# Side-chain swaps in a minibinder against a bacterial phasin

The target was a phasin family protein from bacteria.

Target sequence: MLQRNMEPVILHRNKIPNLPSSKEITMVVDLFSKALETPKTLPQPLVKANKLFVENMEKLLVLQMNSLKSYLDIGLNQMRAAAEITDLQSLQDFYKRQAEIAQTVQQKLMSDAKVMSEMATRFKTEMDGLTKATLEDVLPKAA

Starting binder sequence: SFEKLPEIVIALNAIPANLIVAEKIKIIIKRLKEEDDDGDDEKDKIIESLKDMLEALEKDNDTLAKAIIKLAQ

Co-folded model of the target and the binder:
């Protein structure tokens, strides 16, 4: 006994009223293709803000990578200098230079941190300004 | 995380540099011991100072390794 107490109209349509025709399939594919090509419906000011964010993040990353490269070079040079130690005098000379380099590195750390902080502050100011301009364009006199 | 990377790189560089210095100090100690041992108190004091430096370098590397782990968290 088949328990197909389906409401005929609904179940017949849901099961398979008609296979999509070649035209219907083409039209659905075309709609998806156009949606993928269309910007994600984000307003232009948000797209500009996203571009600015990426540009500023790139600048911060490049600055950080250049700083890390410099610290790595300093470390490699210290390893090469250590490899040249041969006696008590050259050991003493090595440590005298180490004290000078440590002071320079500490100053560089503070300077690099300051540059990063100033760049982050300028980025925030740019983003705040863009947000303000966007709100003035989108929310004129509303009412 | 990015703000801590410079400190991590500096500490990572210090560990192998300290190992190289420690090996050089061991060589210097070995050379001093290979001289005819006449009980020179001045040479013995130098050797003890170099041994103290070896211990300090090992301690420094342990401290640096712990600091790296903490900064990476």
């Amino acid at each position: 006994m088949l328990q197909r107490n389906m409401e005929p109209v609904i179940l017949h349509r849901n099961k398979i009223p008609n296979l999509p025709s070649s035209k219907e399939i083409t039209m659905v594919v075309d709609l998806f293709s156009k949606a993928l090509e269309t910007p994600k419906t984000l307003p232009q000011p948000l797209v500009k803000a996203n571009k600015l964010f990426v540009e500023n993040m790139e600048k911060l990353l490049v600055l950080q990578m250049n700083s890390l490269k410099s610290y790595l070079d300093i470390g490699l040079n210290q390893m090469r200098a250590a490899a040249e130690i041969t006696d008590l005098q050259s050991l003493q000379d090595f440590y005298k230079r180490q004290a000078e380099i440590a002071q320079t590195v500490q100053q560089k750390l503070m300077s690099d941190a300051k540059v990063m902080s100033e760049m982050a502050t300028r980025f925030k100011t740019e983003m705040d300004g863009l947000t303000k301009a966007t709100l003035e364009d989108v929310l004129p006199k509303a009412a | 995380s990015f703000e801590k990377l410079p400190e991590i790189v500096i500490a990572l560089n210090a560990i192998p540099a300290n190992l190289i210095v420690a090996e050089k100090i061991k060589i210097i100690i070995k050379r001093l011991k290979e001289e005819d041992d006449d009980g020179d108190d001045e040479k013995d004091k130098i050797i003890e100072s170099l041994k103290d430096m070896l211990e300090a370098l090992e301690k420094d590397n342990d401290t640096l390794a712990k600091a790296i782990i903490k900064l990476a968290q």

Binding was never measured, and every structure and outcome described here was predicted by computation.

1. The swap P6V, in the binder's first helix, improved predicted binding. Proline had touched target L68 and Y71, whereas valine kept only Y71. Binder F2 gained target M116 but lost its backbone hydrogen bond to target Q64, and binder I10 lost target L109. These mixed changes offer no clear explanation, although valine restores a backbone NH that proline lacks and may have steadied the helix. This variant became the parent.

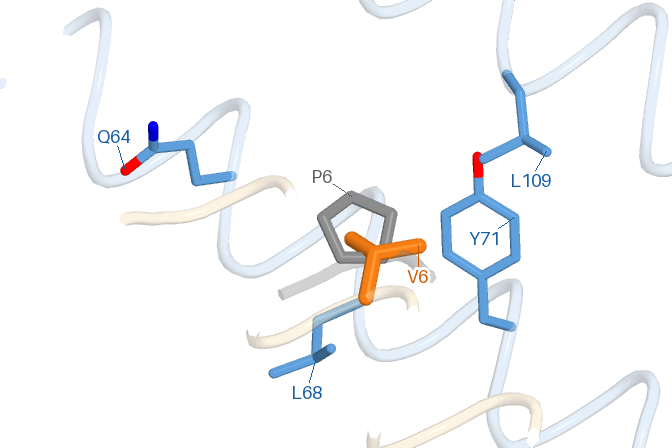
P6V with target Q64, L68, Y71 and L109; in the close-ups, old side chains are gray, new ones orange and target residues blue. Each close-up shows one of several predicted models, with close polar atoms joined by dashes; the discussion ignores those that don't recur across predictions.

2. With D60E, in the second helix, predicted binding was unchanged. Neither aspartate nor the longer glutamate engaged the target, and the charge stayed the same. The parent was retained.

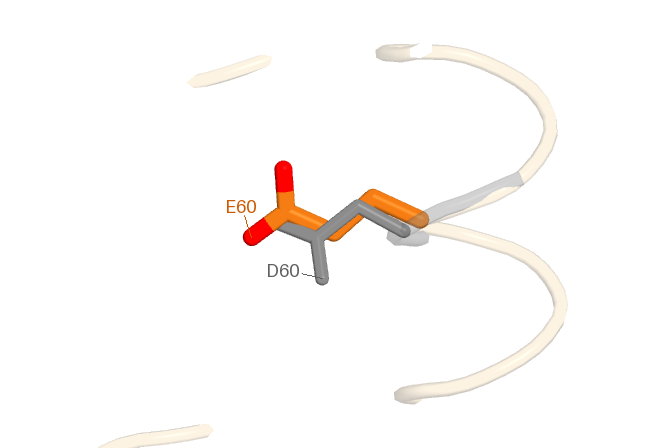
D60E, with no target residue near enough to draw.

3. A variant combining K24F, I25V, I28F and M53F ranked far worse and was dropped. In the parent, K24 had hydrogen-bonded to the backbone of target A83 and I85. Binder I25, I28 and M53 had gathered around target L91, with I28 also reaching D87 and L88, and M53 reaching Y95. The variant could not be placed reliably, so its contacts are unknown. Phenylalanine cannot replace lysine's hydrogen bonds, and the new rings may have crowded the site, but no single swap can be blamed.

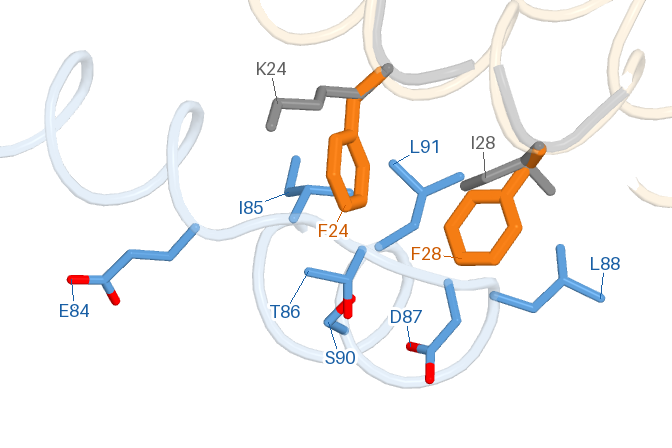
K24F and I28F laid onto the parent's pose, near target I85, T86, D87, L88 and L91.

4. Computed binding fell sharply with F2Y and I28S, and the parent stood. Binder F2 had rested against target Q64 and M116, far from where I28 met target D87, L88 and L91. No trustworthy complex emerged. Tyrosine adds only a hydroxyl, while serine gives up most of a hydrophobic side chain, which makes I28S the likelier cause on chemical grounds alone.

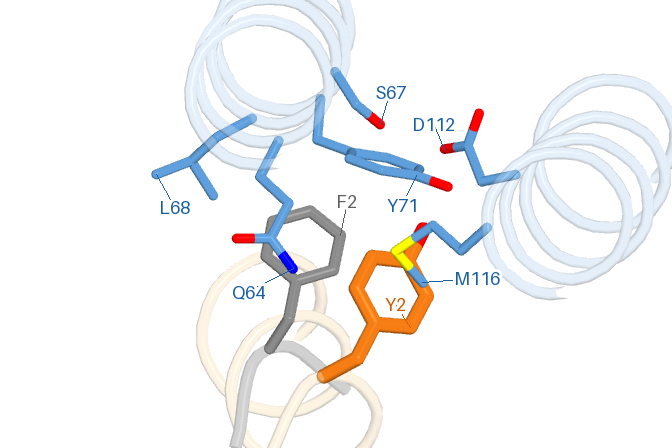
F2Y laid onto the parent's pose, near target Q64, S67, L68, Y71 and M116.

5. Together, F2E and V9L were predicted to weaken binding greatly and were not kept. The binder shifted on the target. Glutamate at position 2 still touched target Q64 but lost M116, and leucine at position 9 met target L68 in place of Y71 and L72. Binder L5 also lost target L68, and I10 lost Y71. A charge replacing an aromatic ring, a bulkier residue at position 9, or both may have unseated this end of the helix.

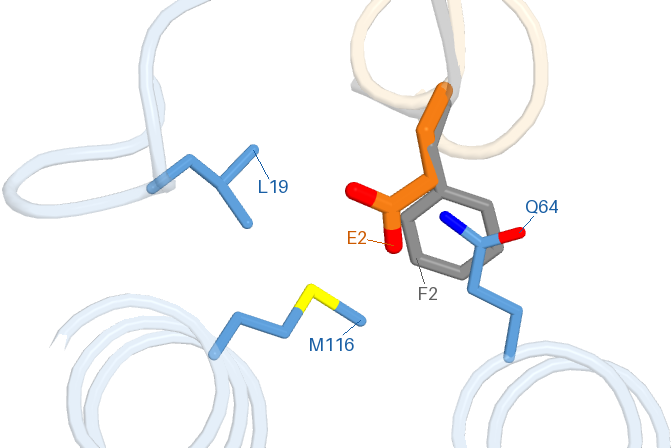
F2E with target L19, Q64 and M116, the parent binder laid onto the new pose.

6. The variant carrying I20Y, V21I, I28L and I46Y ranked much worse and was set aside. In the parent, I20 had covered target M79 and A82, V21 had met F94, and both I28 and the second helix's I46 had touched L88. The variant's placement was too uncertain to interpret. Its swaps added considerable bulk where compact aliphatic side chains had fitted, so crowding is a plausible inference.

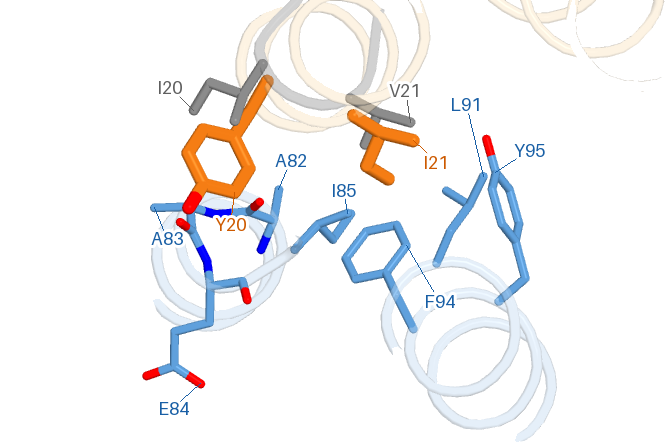
I20Y and V21I laid onto the parent's pose, near target A82, A83, L91, F94 and Y95.

7. Predicted binding was greatly reduced by V6I, I10V, K24D and I28F, which left the parent in place. Binder V6 and I10 had both leaned on target Y71, while K24 and I28 had met the target loop running from I85 to D87. Again there was no dependable structure. Aspartate cannot donate lysine's hydrogen bonds and could repel backbone carbonyl oxygens. I28F had also appeared in variant 3, but neither variant isolated it.

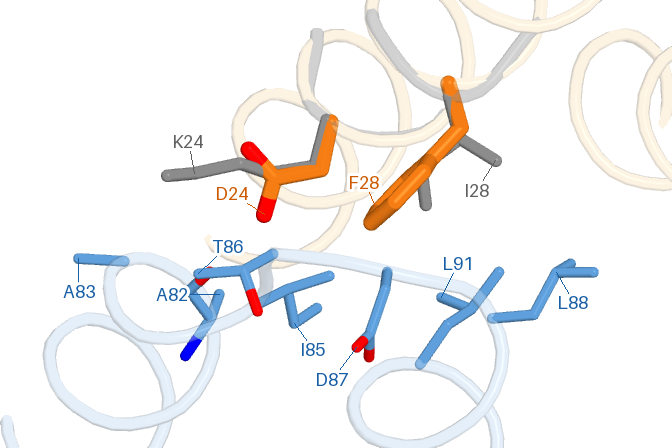
I28F and K24D laid onto the parent's pose, near target A83, I85, T86, D87 and L88.

8. Computed binding went up with E7L and N13L, both in the first helix. Position 7 stayed clear of the target. N13 had hydrogen-bonded to the backbone of target Y71 and touched G75 and M79; leucine gave up that bond, kept G75 and M79, and added L72 and L76. Binder F2 gained target S67, while L5 lost L68. A nonpolar residue plausibly suited this leucine-lined patch, where glycine leaves room for a close approach, though E7L may have contributed. Both swaps entered the parent.

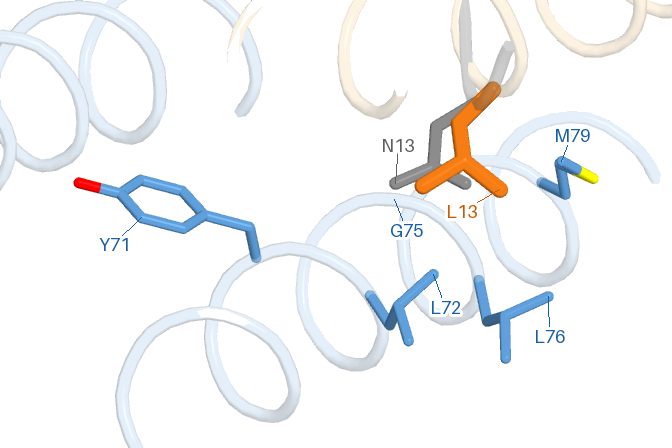
N13L with target Y71, L72, G75, L76 and M79.

9. A variant with P16G, A17T, K24R and D60E ranked better and became the parent. Glycine at position 16 only grazed target M79, which proline had pressed against. A17 had skimmed target M79 and A82, whereas threonine reached F94. Arginine at position 24 hydrogen-bonded to the backbone of target I85 rather than A83, and E60 remained outside the interface. Binder I10 regained target L109 and I20 gained A83, while L13 lost M79. Removing a mid-helix proline, reaching an aromatic ring and repositioning a hydrogen-bond donor could each have helped. D60E had been neutral alone, which points toward the other swaps without separating them.

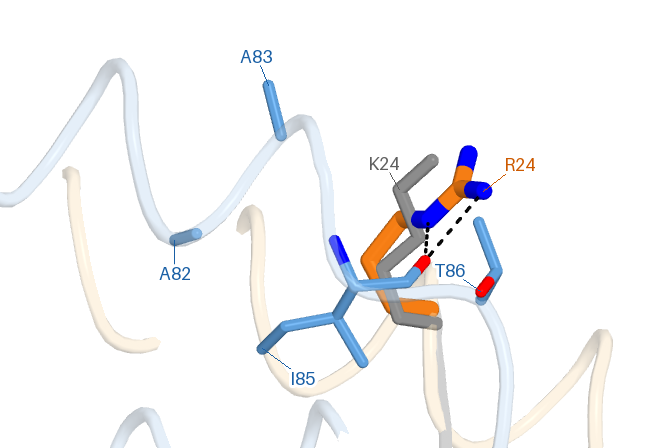
K24R with target A82, A83, I85 and T86.

10. The swaps V9I, L13A, K26R and I69V left predicted binding about the same and were not adopted. Position 9 traded target L68 and L72 for Y71, and binder L5 recovered L68. Alanine at position 13 kept target G75 but lost L72 and L76. Positions 26 and 69 made no lasting contact. Either the other changes compensated, or position 13 benefited more from being nonpolar than from leucine's full reach.

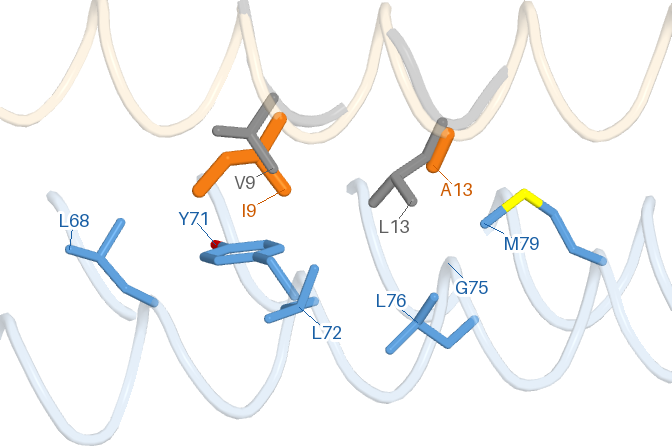
L13A and V9I with target L68, Y71, L72, G75, L76 and M79.

11. On its own, I10T reduced predicted binding, so the parent kept isoleucine. That side chain had bridged target Y71 and L109, while threonine merely brushed Y71. Both residues branch at the beta carbon, but threonine is shorter and carries a hydroxyl. The loss therefore suggests that this site needed nonpolar reach.

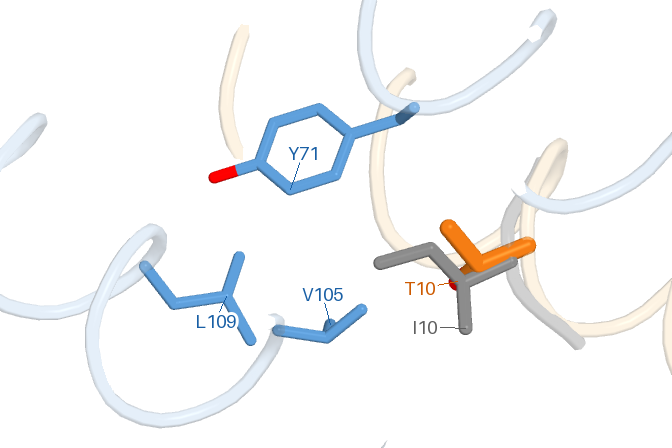
I10T with target Y71, V105 and L109.

12. Computed binding held steady with A11N, and the parent was unaltered. Although next to I10 in the first helix, position 11 engaged the target with neither side chain. A helix turns about 100 degrees per residue, so immediate neighbors can differ greatly in their tolerance of polar groups.

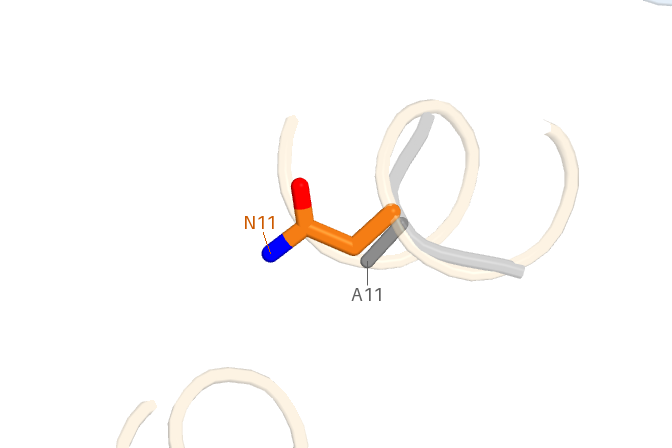
A11N, with no target residue within drawing range.

13. The pair D41E and I46T, in the second helix, ranked level with the parent and was not carried forward. Position 41 lay off the interface with either acid. Threonine at position 46 preserved isoleucine's contact with target L88, presumably through its methyl group. The same substitution that had been costly at position 10 was tolerated here.

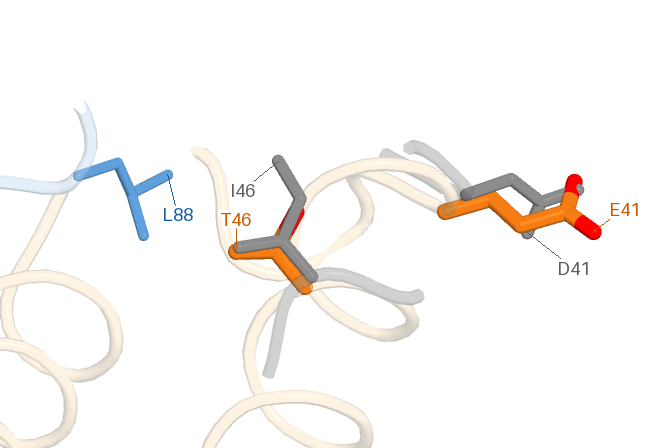
I46T and D41E with target L88.

14. With V9F and I28K, computed binding dropped steeply, and the variant was discarded. Binder V9 had sat against target L68 and L72, and I28 against T86 and D87. The prediction gave no credible arrangement for the variant. Phenylalanine may have been too large for position 9. Lysine might seem a natural partner for target D87, but any such attraction did not rescue this combination.

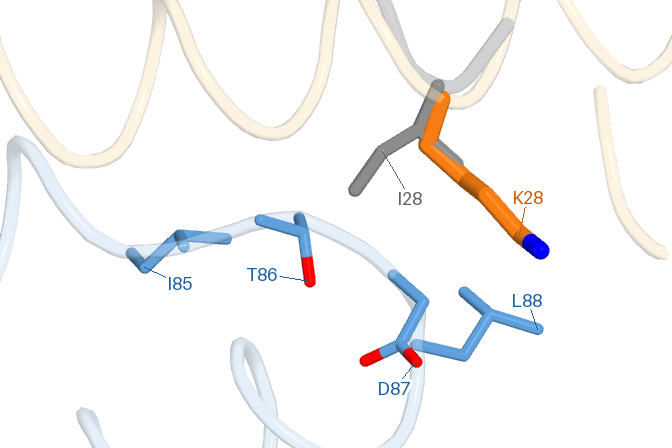
I28K laid onto the parent's pose, near target I85, T86, D87 and L88.

15. The combination of I10E, I20L, R31E and L50Q was predicted to weaken binding severely and was not retained. Glutamate at position 10 lost target L109 and scarcely met Y71, echoing I10T. Leucine at position 20 kept target M79 but lost A82 and A83. R31 had hydrogen-bonded to the backbone of target T86, whereas glutamate made no stable contact. Glutamine at position 50 still touched target L88. Binder I28 also lost target T86, and M53 lost L91. The damage may have accumulated along the whole interface.

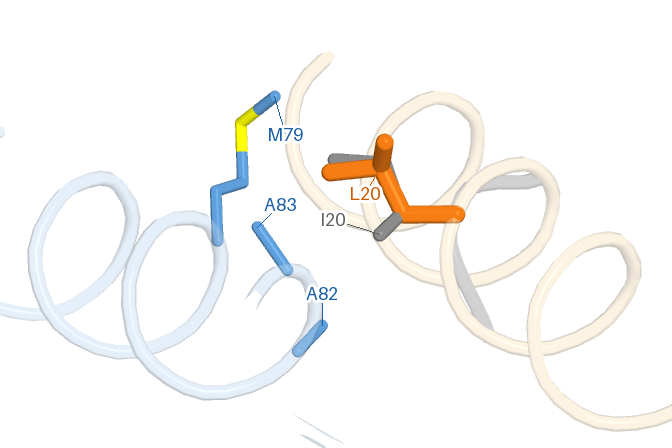
I20L with target M79, A82 and A83.

16. Predicted binding was unaffected by E58Q, and the parent remained. This second-helix position had no persistent contact before or after, so its negative charge apparently mattered little to recognition.

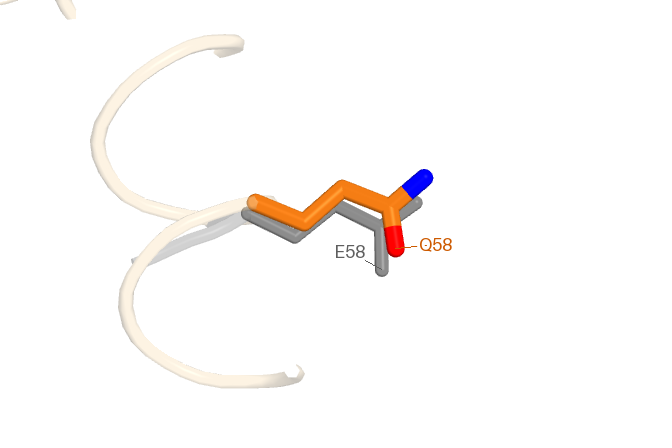
E58Q, with no target residue close enough to show.

17. Pairing K4R with E58Q gave a variant that ranked alongside the parent, and neither swap was kept. Both positions stayed away from the target, and arginine preserved the positive charge near the start of the first helix.

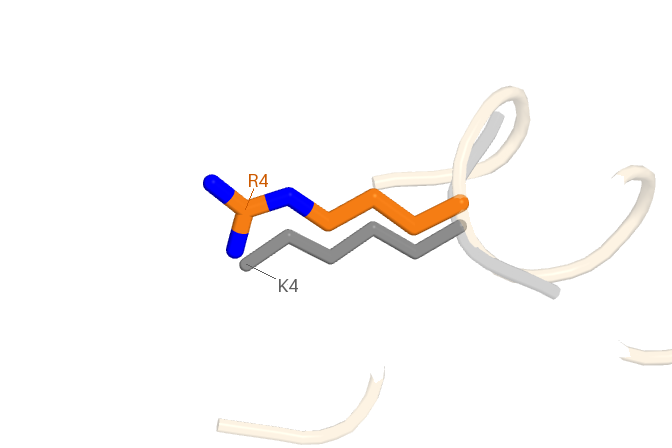
K4R, with no target residue near enough to include.

18. Tested alone, I46T produced no appreciable change in computed binding and was not taken up. Threonine again took over isoleucine's contact with target L88. Together with variant 13, this suggested that a smaller, partly polar residue was enough here.

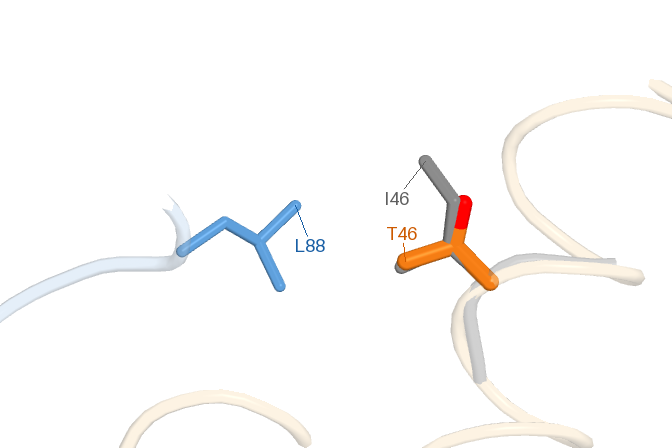
I46T with target L88, the parent binder laid onto the new pose.

19. With D44K and A72M, predicted binding stayed level and the parent was kept. Neither second-helix position engaged the target in either design, which probably explains why a charge reversal and a larger nonpolar side chain had so little effect.

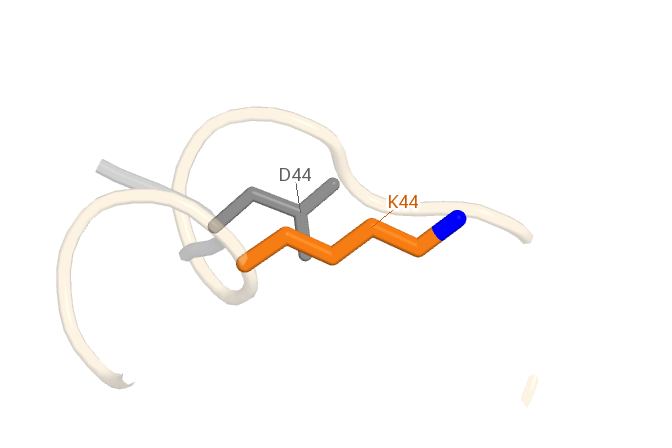
D44K, with no target residue close enough to draw.

The best design was variant 9, carrying P6V, E7L, N13L, P16G, A17T, K24R and D60E. It ranked far better than the starting binder, and its interface was predicted with confidence.

Final binder sequence: SFEKLVLIVIALLAIGTNLIVAERIKIIIKRLKEEDDDGDDEKDKIIESLKDMLEALEKENDTLAKAIIKLAQ

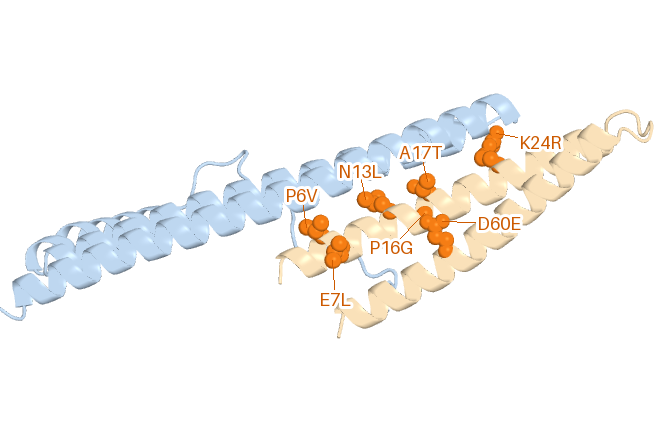
The final complex, with the target pale blue, the binder pale orange and side chains that differ from the start as orange spheres.

For this target, the predictions favor a long, largely nonpolar helical face. At one end, binder F2, V6, V9 and I10 covered target L68, Y71, L72, L109 and M116. Position 10 gave the clearest evidence for a substantial hydrophobic side chain, and valine was preferred to proline at position 6. In the middle, the favored design had a nonpolar residue at 13 against target G75, threonine at 17 against F94, and compact aliphatic residues at 20 and 21 against M79, A82, A83, F94 and Y95.

At the other end, the predictions favor long, positively charged hydrogen-bond donors at binder positions 24 and 31, facing the backbone of target I85 and T86, with isoleucine at 28 beside that loop. Binder I25, I46, L50 and M53 covered target L88, L91 and Y95, and position 46 also accepted threonine.

The predictions argue against polar residues at position 10 and against replacing I28. Every variant that altered I28 ranked far worse, although each carried other swaps. With the same caveat, acids at 2, 24 or 31 and aromatic rings at interface positions other than 2 are best avoided. Swaps confined to positions outside the interface brought no predicted gain.